Side-chain replacements in an antibody Fv directed at a YdhG-like protein

A methionine set among hydrophobic residues, just ahead of a strongly basic tail, marked the site studied on the YdhG-like domain-containing protein from Actinomycetota. Variants of an antibody Fv were ranked against this target, each in comparison with the best design up to that point, termed the working design. All structures and binding effects were computed estimates that would require confirmation by experiment.

Target sequence: MSKREVDSYIANQSEPNKSNLKLMRQLILEIEPTLKQGIAYGIPAFKLDKDVVCGIAARKNGCSFYPFSGSVLAALRTDLVKYKQTKSALHFQTPLPKTLVRKLMTQRMVQIMVKKKRK

Starting design: VH: QVQLVQSGAEVKKPGASVKVSCKASGYTFTNLFINWMRQAPGQGLEWMGWIYPYYGDTKYADKFQGRVTFTLDTSISTAYMELSRLRSDDTAVYYCARFNLYDLYFDYWGQGTLVTVSS VL: DVVMTQSPLSLPVTLGQPASISCRSSQSIVPNSIFTSLHWYLQKPGQSPQLLIYKISNRASGVPDRFSGSGSGTDFTLKISRVEAEDVGVYYCMQQTLATSTFGQGTKLEIK

The two are predicted to dock like this:
């Protein structure tokens, strides 16, 4: 998976989704520069080694942020009360606040770390 | 308003075990890590490990692996540290501290629990 | 294993004069990473440690602006522009990762 594939995915989106995904990619990599980007499950995803930390995608109406764990969304329920979500995704029409994205990514990274230590 | 209140001082003989409690209040107990530190008389701070109440997972510093156990009782928002096979050099003040996951620091500390190990 | 090395370990200072404490990490710290950060704590006599500086250079709430932190890579510095009597205590740098915390040995600051 590569940056080129993510560039292509985002370039093929209509506005405002294209601009919002560009900003979200920039934000995710600003929060954690060591993540590797690529396409996973058909969407832009950001990995720590083999583990997917998060992903972003265009939708018909807006964008989605994927923590790749329903329990991450549940753990942050009080921070997410004003955001539309499914069991697996957080929906947004404008870029998510940096503090919220940091919380989402950090919860997922802790989960990855804990699961590796258990096994 | 956040508080971490630890159990009282203890005197133990070598070979015994000690269990120190840390009762949390003023926040949602399951959301944040509890870390344990100790400080021998006249010495610096030493990290012992953490427990994550949401998952119940633990990490122990290598020095304490095999002798320390972290547990919790979420119904009373309390974390426990048990150190076994005590030696005289385990005489220390033991601290619990809440880990601010989002800024990566300890934001609230317990008052400390003196454990004295003497024959 | 991360090793944090502080210098000096003992720092007698004349009241009103500046003080500087160095901290070196065996592992590089990536700025703004959520995987790792560098903090400073102060433990005043008879008290629990308290956060002084977080993420290299940010003062914790209520910390006077005479305290500043700086550094990058493996080398970090805490500075006090004018030492006051209330600044007496032991200063610890700490490298924090998501998995582990590592304290320096501490620097005892005292008024001479």

HC and LC denote the binder's heavy and light chains, and numbering is sequential along each chain rather than following an antibody convention.

(1) Predicted affinity went up with the replacement of HC phenylalanine 33 to methionine, in CDR-H1. The starting design could not be placed reliably on the target, whereas the variant adopted a pose in which HC Met33 grazed target Val110 and Met113. A flexible side chain may have fitted against this helix more readily than a rigid ring, although such faint contact explained little. The replacement was carried forward.

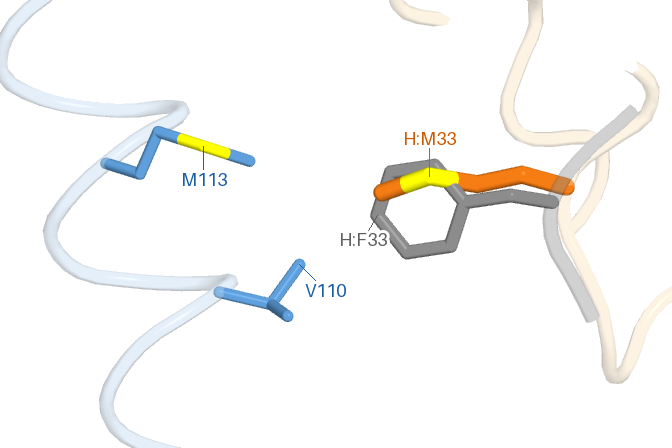
HC phenylalanine 33 to methionine beside target Val110 and Met113, with the old side chain in gray, the new one in orange and target residues in blue. These views use one predicted model apiece and draw its polar contacts as dashes; the text goes by what most predictions agree on, which may be fewer bonds.

(2) HC asparagine 31 to lysine, in CDR-H1, together with HC aspartate 103 to glutamate, in CDR-H3, probably improved modelled binding. HC Asn31 had brushed target Ala75, while the lysine found no lasting partner. The salt bridge from HC Asp103 to target Arg102 dwindled to a marginal contact with the glutamate. These local losses did not explain the gain, though LC Ile34 newly rested against target Ile31. Both replacements entered the working design.

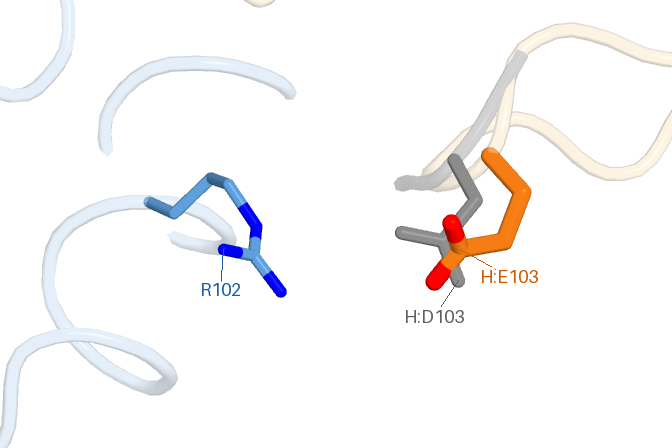
HC aspartate 103 to glutamate, shown with target Arg102.

(3) The joint effect of HC tyrosine 52 to phenylalanine, LC asparagine 32 to valine and LC serine 33 to asparagine on predicted binding was strongly negative. Previously, HC Tyr52 in CDR-H2 had lain against target Val110, while in CDR-L1, LC Asn32 had skimmed target Ile31 and LC Ser33 had hydrogen-bonded to target Glu32. The variant yielded no dependable pose, so the damage could not be traced to any one of the altered polar groups. It was set aside.

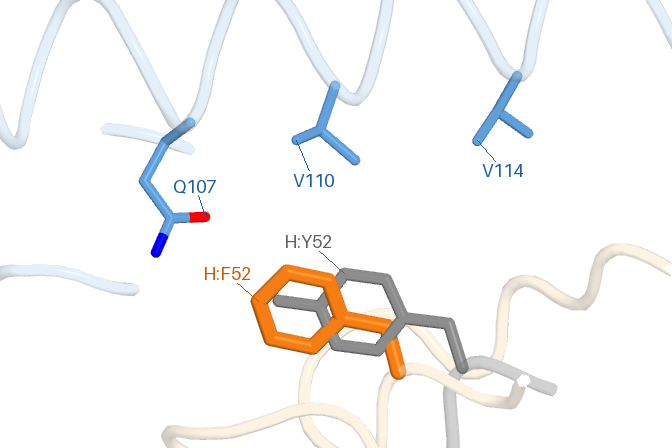
HC tyrosine 52 to phenylalanine, shown with target Gln107, Val110 and Val114.

(4) When the binder took on LC isoleucine 34 to tyrosine and LC phenylalanine 35 to valine, its engagement with the target was predicted to be impaired. Within CDR-L1, the tyrosine retained a backbone hydrogen bond to target Glu32 and added a bond to Arg102, but gave up the isoleucine's packing against target Ile31 and Met105. The valine stayed against target Glu32 and Leu48, bonding to the former through its backbone, yet no longer reached Met109. The lost hydrophobic contact may have outweighed the new hydrogen bonds. Neither replacement was kept.

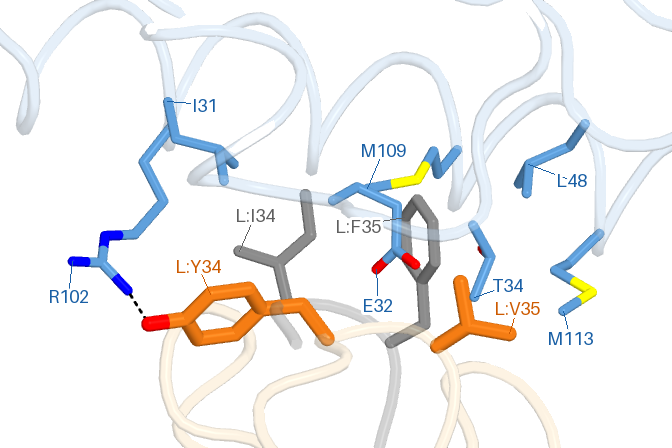
LC isoleucine 34 to tyrosine and LC phenylalanine 35 to valine, among target residues including Ile31, Glu32, Leu48, Arg102 and Met109.

(5) HC aspartate 57 to glutamate, in CDR-H2, left the binder's computed hold on the target tighter than that of the working design. Both acids lay against target Val114, but the longer one also formed a salt bridge with Arg118 in the target's basic tail. Elsewhere, hydrogen bonds appeared from HC Lys31 to target Thr78 and from HC Tyr54 to the backbone of target Ser71. The benefit may therefore have come from better seating of the heavy chain as much as from the charge pair. The glutamate was retained.

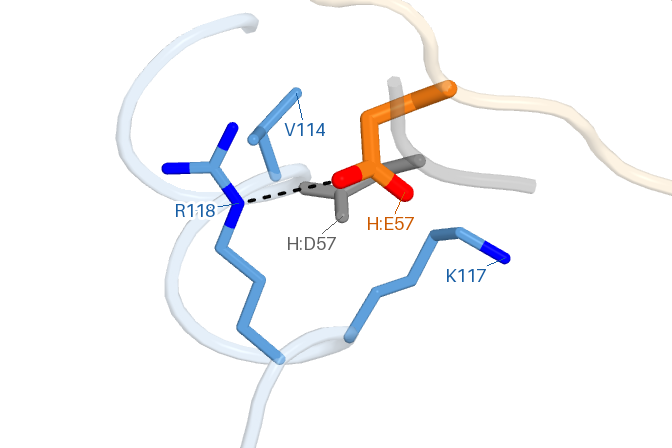
HC aspartate 57 to glutamate, shown with target Val114, Lys117 and Arg118.

(6) HC glutamate 57 to aspartate, combined with LC phenylalanine 35 to asparagine, rendered the binder far less potent in predicted binding. The restored aspartate held the salt bridge with target Arg118 this time, so that bridge did not require the longer acid. LC Asn35 touched target Met109 and made a backbone hydrogen bond to Glu32, but lacked the ring's packing against target Glu32 and Leu48. HC Tyr54 also lost its bonds to the target backbone. A small amide plausibly suited the partly hydrophobic patch poorly, although its effect could not be separated from the reversion. The working design was unchanged.

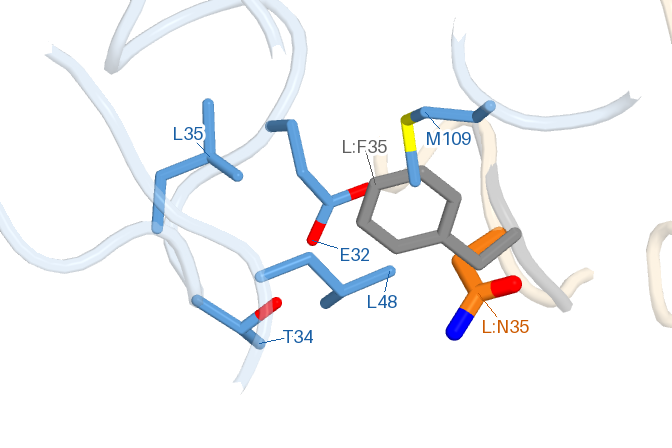
LC phenylalanine 35 to asparagine, among target residues including Glu32, Leu48 and Met109.

(7) For the variant pairing HC tyrosine 54 to glycine with LC phenylalanine 35 to isoleucine, predicted affinity fell steeply. From CDR-H2, HC Tyr54 had hydrogen-bonded to the backbone of target Ser71 and Ala75 and leaned on the latter; glycine, having no side chain, maintained none of this. LC Ile35 still met target Glu32 and Met109 but missed Leu48. Removing rings from separate parts of the interface probably loosened both, in unknown proportion, and the variant was discarded.

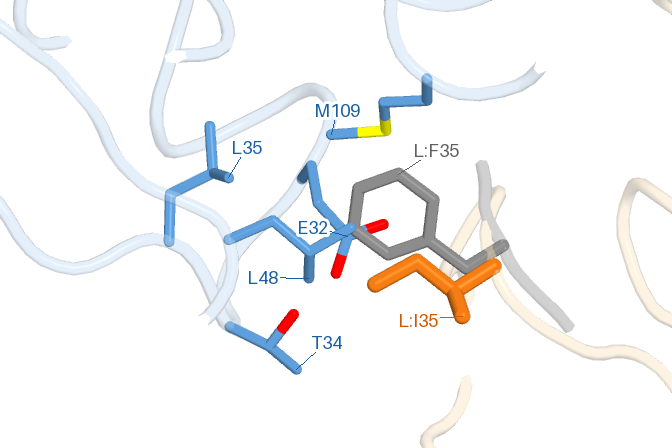
LC phenylalanine 35 to isoleucine, among target residues including Glu32, Leu48 and Met109.

(8) HC leucine 101 to tyrosine, in CDR-H3, was expected to impair binding. The tyrosine preserved the leucine's contacts with target Thr106 and Val110 and added a hydrogen bond to Gln107. However, HC Lys31 lost its bond to target Thr78, and HC Tyr54 its bonds to target Ser71 and Ala75. Accommodating the new hydroxyl may have shifted the neighbouring loops at a net cost. The leucine stayed in the working design.

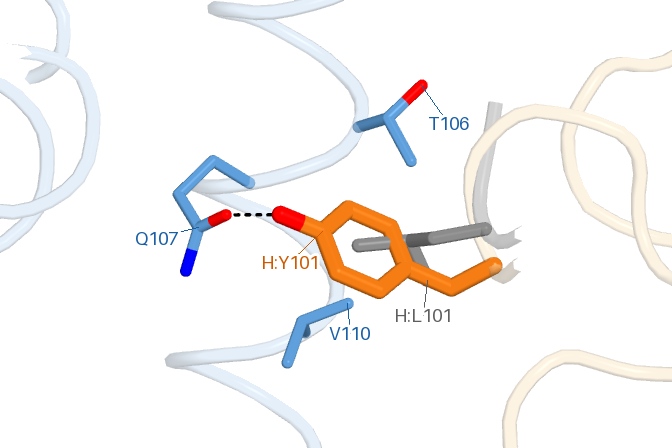
HC leucine 101 to tyrosine, shown with target Thr106, Gln107 and Val110.

(9) The computed effect of HC tyrosine 55 to valine on binding was negative. This CDR-H2 tyrosine had stretched across target Val110, Gln111 and Val114, whereas the valine only just reached Val114. A short, branched side chain was apparently unable to span successive turns of the helix, despite being hydrophobic. The replacement was not adopted.

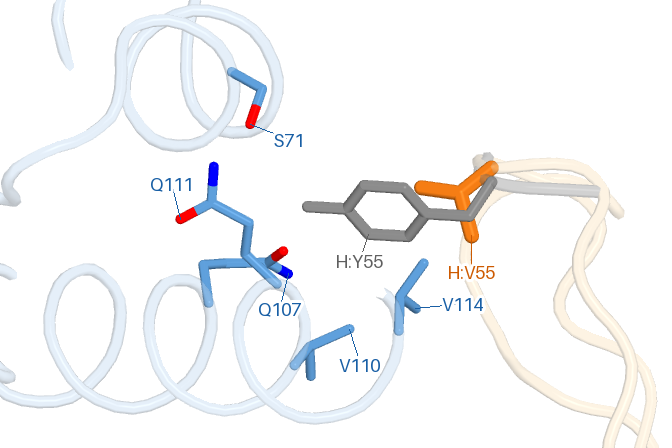
HC tyrosine 55 to valine, among target residues including Val110, Gln111 and Val114.

(10) With LC isoleucine 34 to proline, the binder's modelled engagement with the target was weakened. The isoleucine had nestled among target Ile31, Glu32, Arg102 and Met105, with a backbone hydrogen bond to Glu32; the proline kept only the Ile31 contact. Proline lacks an amide hydrogen and constrains the backbone, which could account for both the missing bond and the reduced packing. The isoleucine was kept.

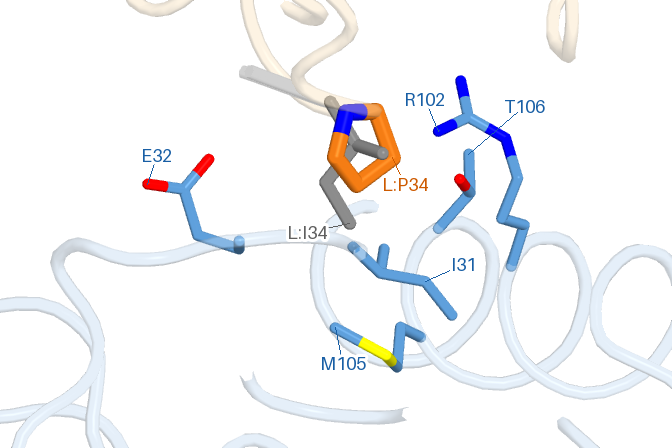
LC isoleucine 34 to proline, among target residues including Ile31, Glu32, Arg102 and Met105.

(11) HC lysine 31 to arginine, HC leucine 101 to phenylalanine and LC phenylalanine 35 to tryptophan together left the predicted hold on the target far tighter. HC Arg31 exchanged the lysine's hydrogen bond to target Thr78 for a salt bridge with Asp79, although it approached the like charge of target Lys103. HC Phe101 lay against target Gln107 and Val110 instead of Thr106 and Val110, supplying a ring with no hydroxyl to satisfy. LC Trp35 retained target Met109 but traded Glu32 and Leu48 for Met113 and Arg118. Broader aromatic coverage of the helix and the new charge pair may each have contributed, but no replacement was tested alone. All three were carried forward.

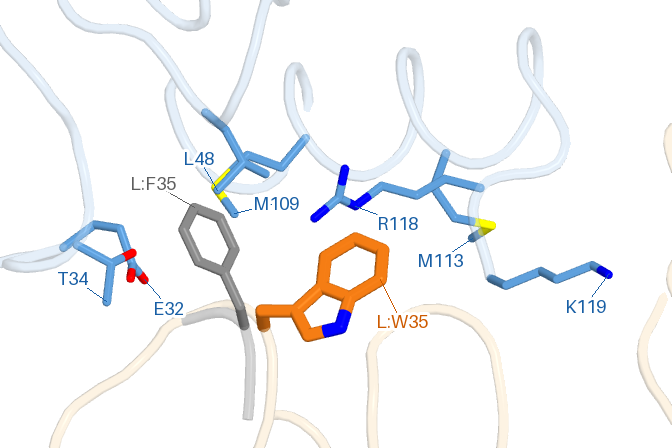
LC phenylalanine 35 to tryptophan, among target residues including Glu32, Leu48, Met109, Met113 and Arg118.

(12) HC glutamate 57 to isoleucine rendered the binder neither appreciably more nor less potent in computed binding. The glutamate had rested on target Val114 and, by this stage, paired with Lys117. The isoleucine packed against both and against target Arg118, while HC Glu103 gained a salt bridge with target Arg102. Contact with the aliphatic stems of the basic residues, or the distant bridge, may have offset the lost charge. The working design retained its glutamate.

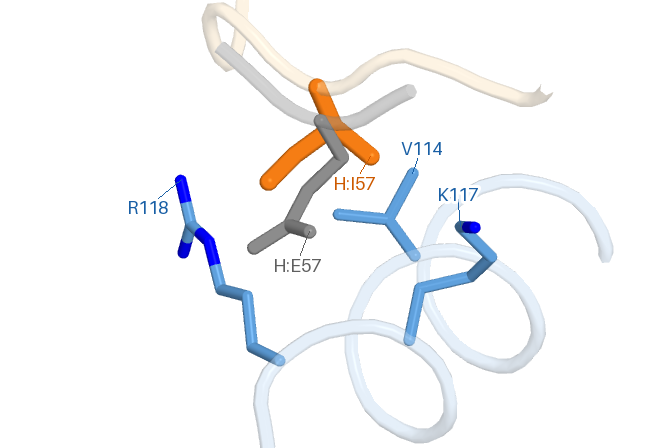
HC glutamate 57 to isoleucine, shown with target Val114, Lys117 and Arg118.

(13) Predicted affinity for the LC serine 33 to asparagine variant stayed about the same. The serine's hydrogen bond to target Glu32 gave way to simple packing. Nearby, LC Ile34 withdrew from target Met105, Thr106 and Met109, while LC Trp35 picked up target Glu32, Met105 and Thr106. CDR-L1 thus seemed to redistribute its contacts at little cost. The replacement was not carried forward.

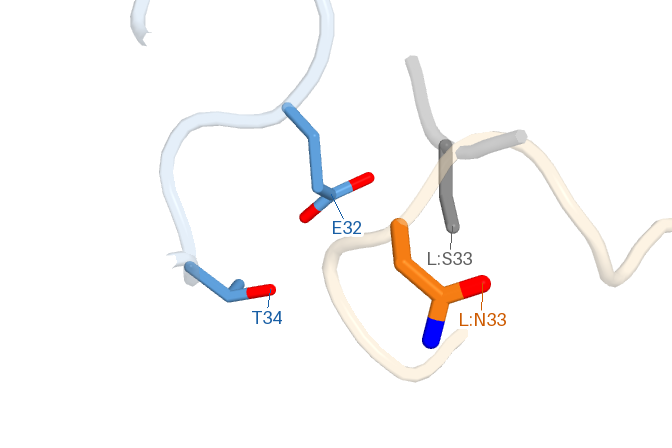
LC serine 33 to asparagine, shown with target Glu32 and Thr34.

(14) HC tyrosine 54 to serine, with LC alanine 99 to tryptophan in CDR-L3, probably impaired modelled binding. The serine made no persistent contact where the tyrosine had packed against target Ser71 and Ala75 and bonded to their backbone, suggesting that a hydroxyl needed the ring's reach there. For all its bulk, LC Trp99 met only target Met113, as the alanine had. The two effects could not be separated, and neither replacement was kept.

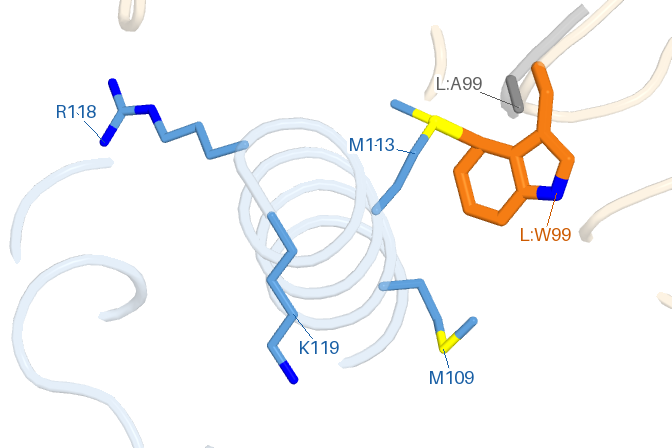
LC alanine 99 to tryptophan, shown with target Met109, Met113, Arg118 and Lys119.

The best design overall was variant 11, which ranked far above the start and had a confidently predicted interface. It differed from the start in carrying HC Arg31, Met33, Glu57, Phe101 and Glu103, and LC Trp35.

Final design: VH: QVQLVQSGAEVKKPGASVKVSCKASGYTFTRLMINWMRQAPGQGLEWMGWIYPYYGETKYADKFQGRVTFTLDTSISTAYMELSRLRSDDTAVYYCARFNFYELYFDYWGQGTLVTVSS VL: DVVMTQSPLSLPVTLGQPASISCRSSQSIVPNSIWTSLHWYLQKPGQSPQLLIYKISNRASGVPDRFSGSGSGTDFTLKISRVEAEDVGVYYCMQQTLATSTFGQGTKLEIK

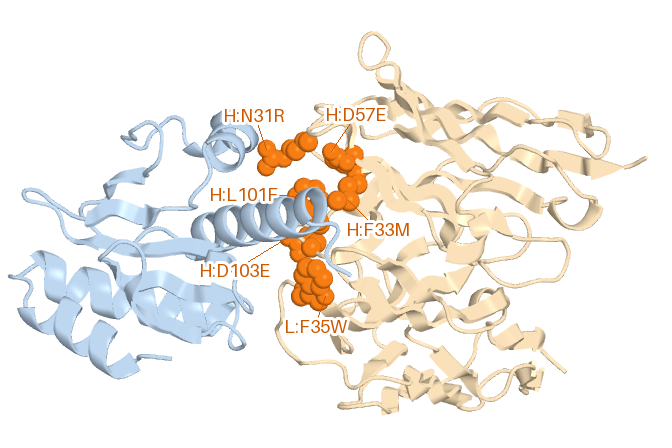
The whole final complex, with the target in pale blue, the binder in pale orange and side chains that differ from the start as orange spheres.

Taken together, the predictions favored covering the target helix from Met105 to Val114 with aromatic and aliphatic side chains. Single replacements supported a long aromatic residue at HC 55 and a hydrophobic residue with a free backbone amide at LC 34. HC Trp50, Tyr52, Phe101 and Tyr102 and LC Trp35, Leu98 and Ala99 completed that surface, and methionine was preferred to phenylalanine at HC 33. Evidence from combined replacements also pointed to a large ring at LC 35, a tyrosine at HC 54 reaching the backbone of target Ser71 and Ala75, and an arginine at HC 31 beside target Asp79. Near the basic tail, glutamate outranked aspartate at HC 57, but isoleucine served about as well, so charge appeared dispensable there. The predictions disfavored shrinking the rings at HC 54, HC 55 and LC 35, placing proline at LC 34 or tyrosine at HC 101, and gaining a hydrogen bond at the expense of established contacts.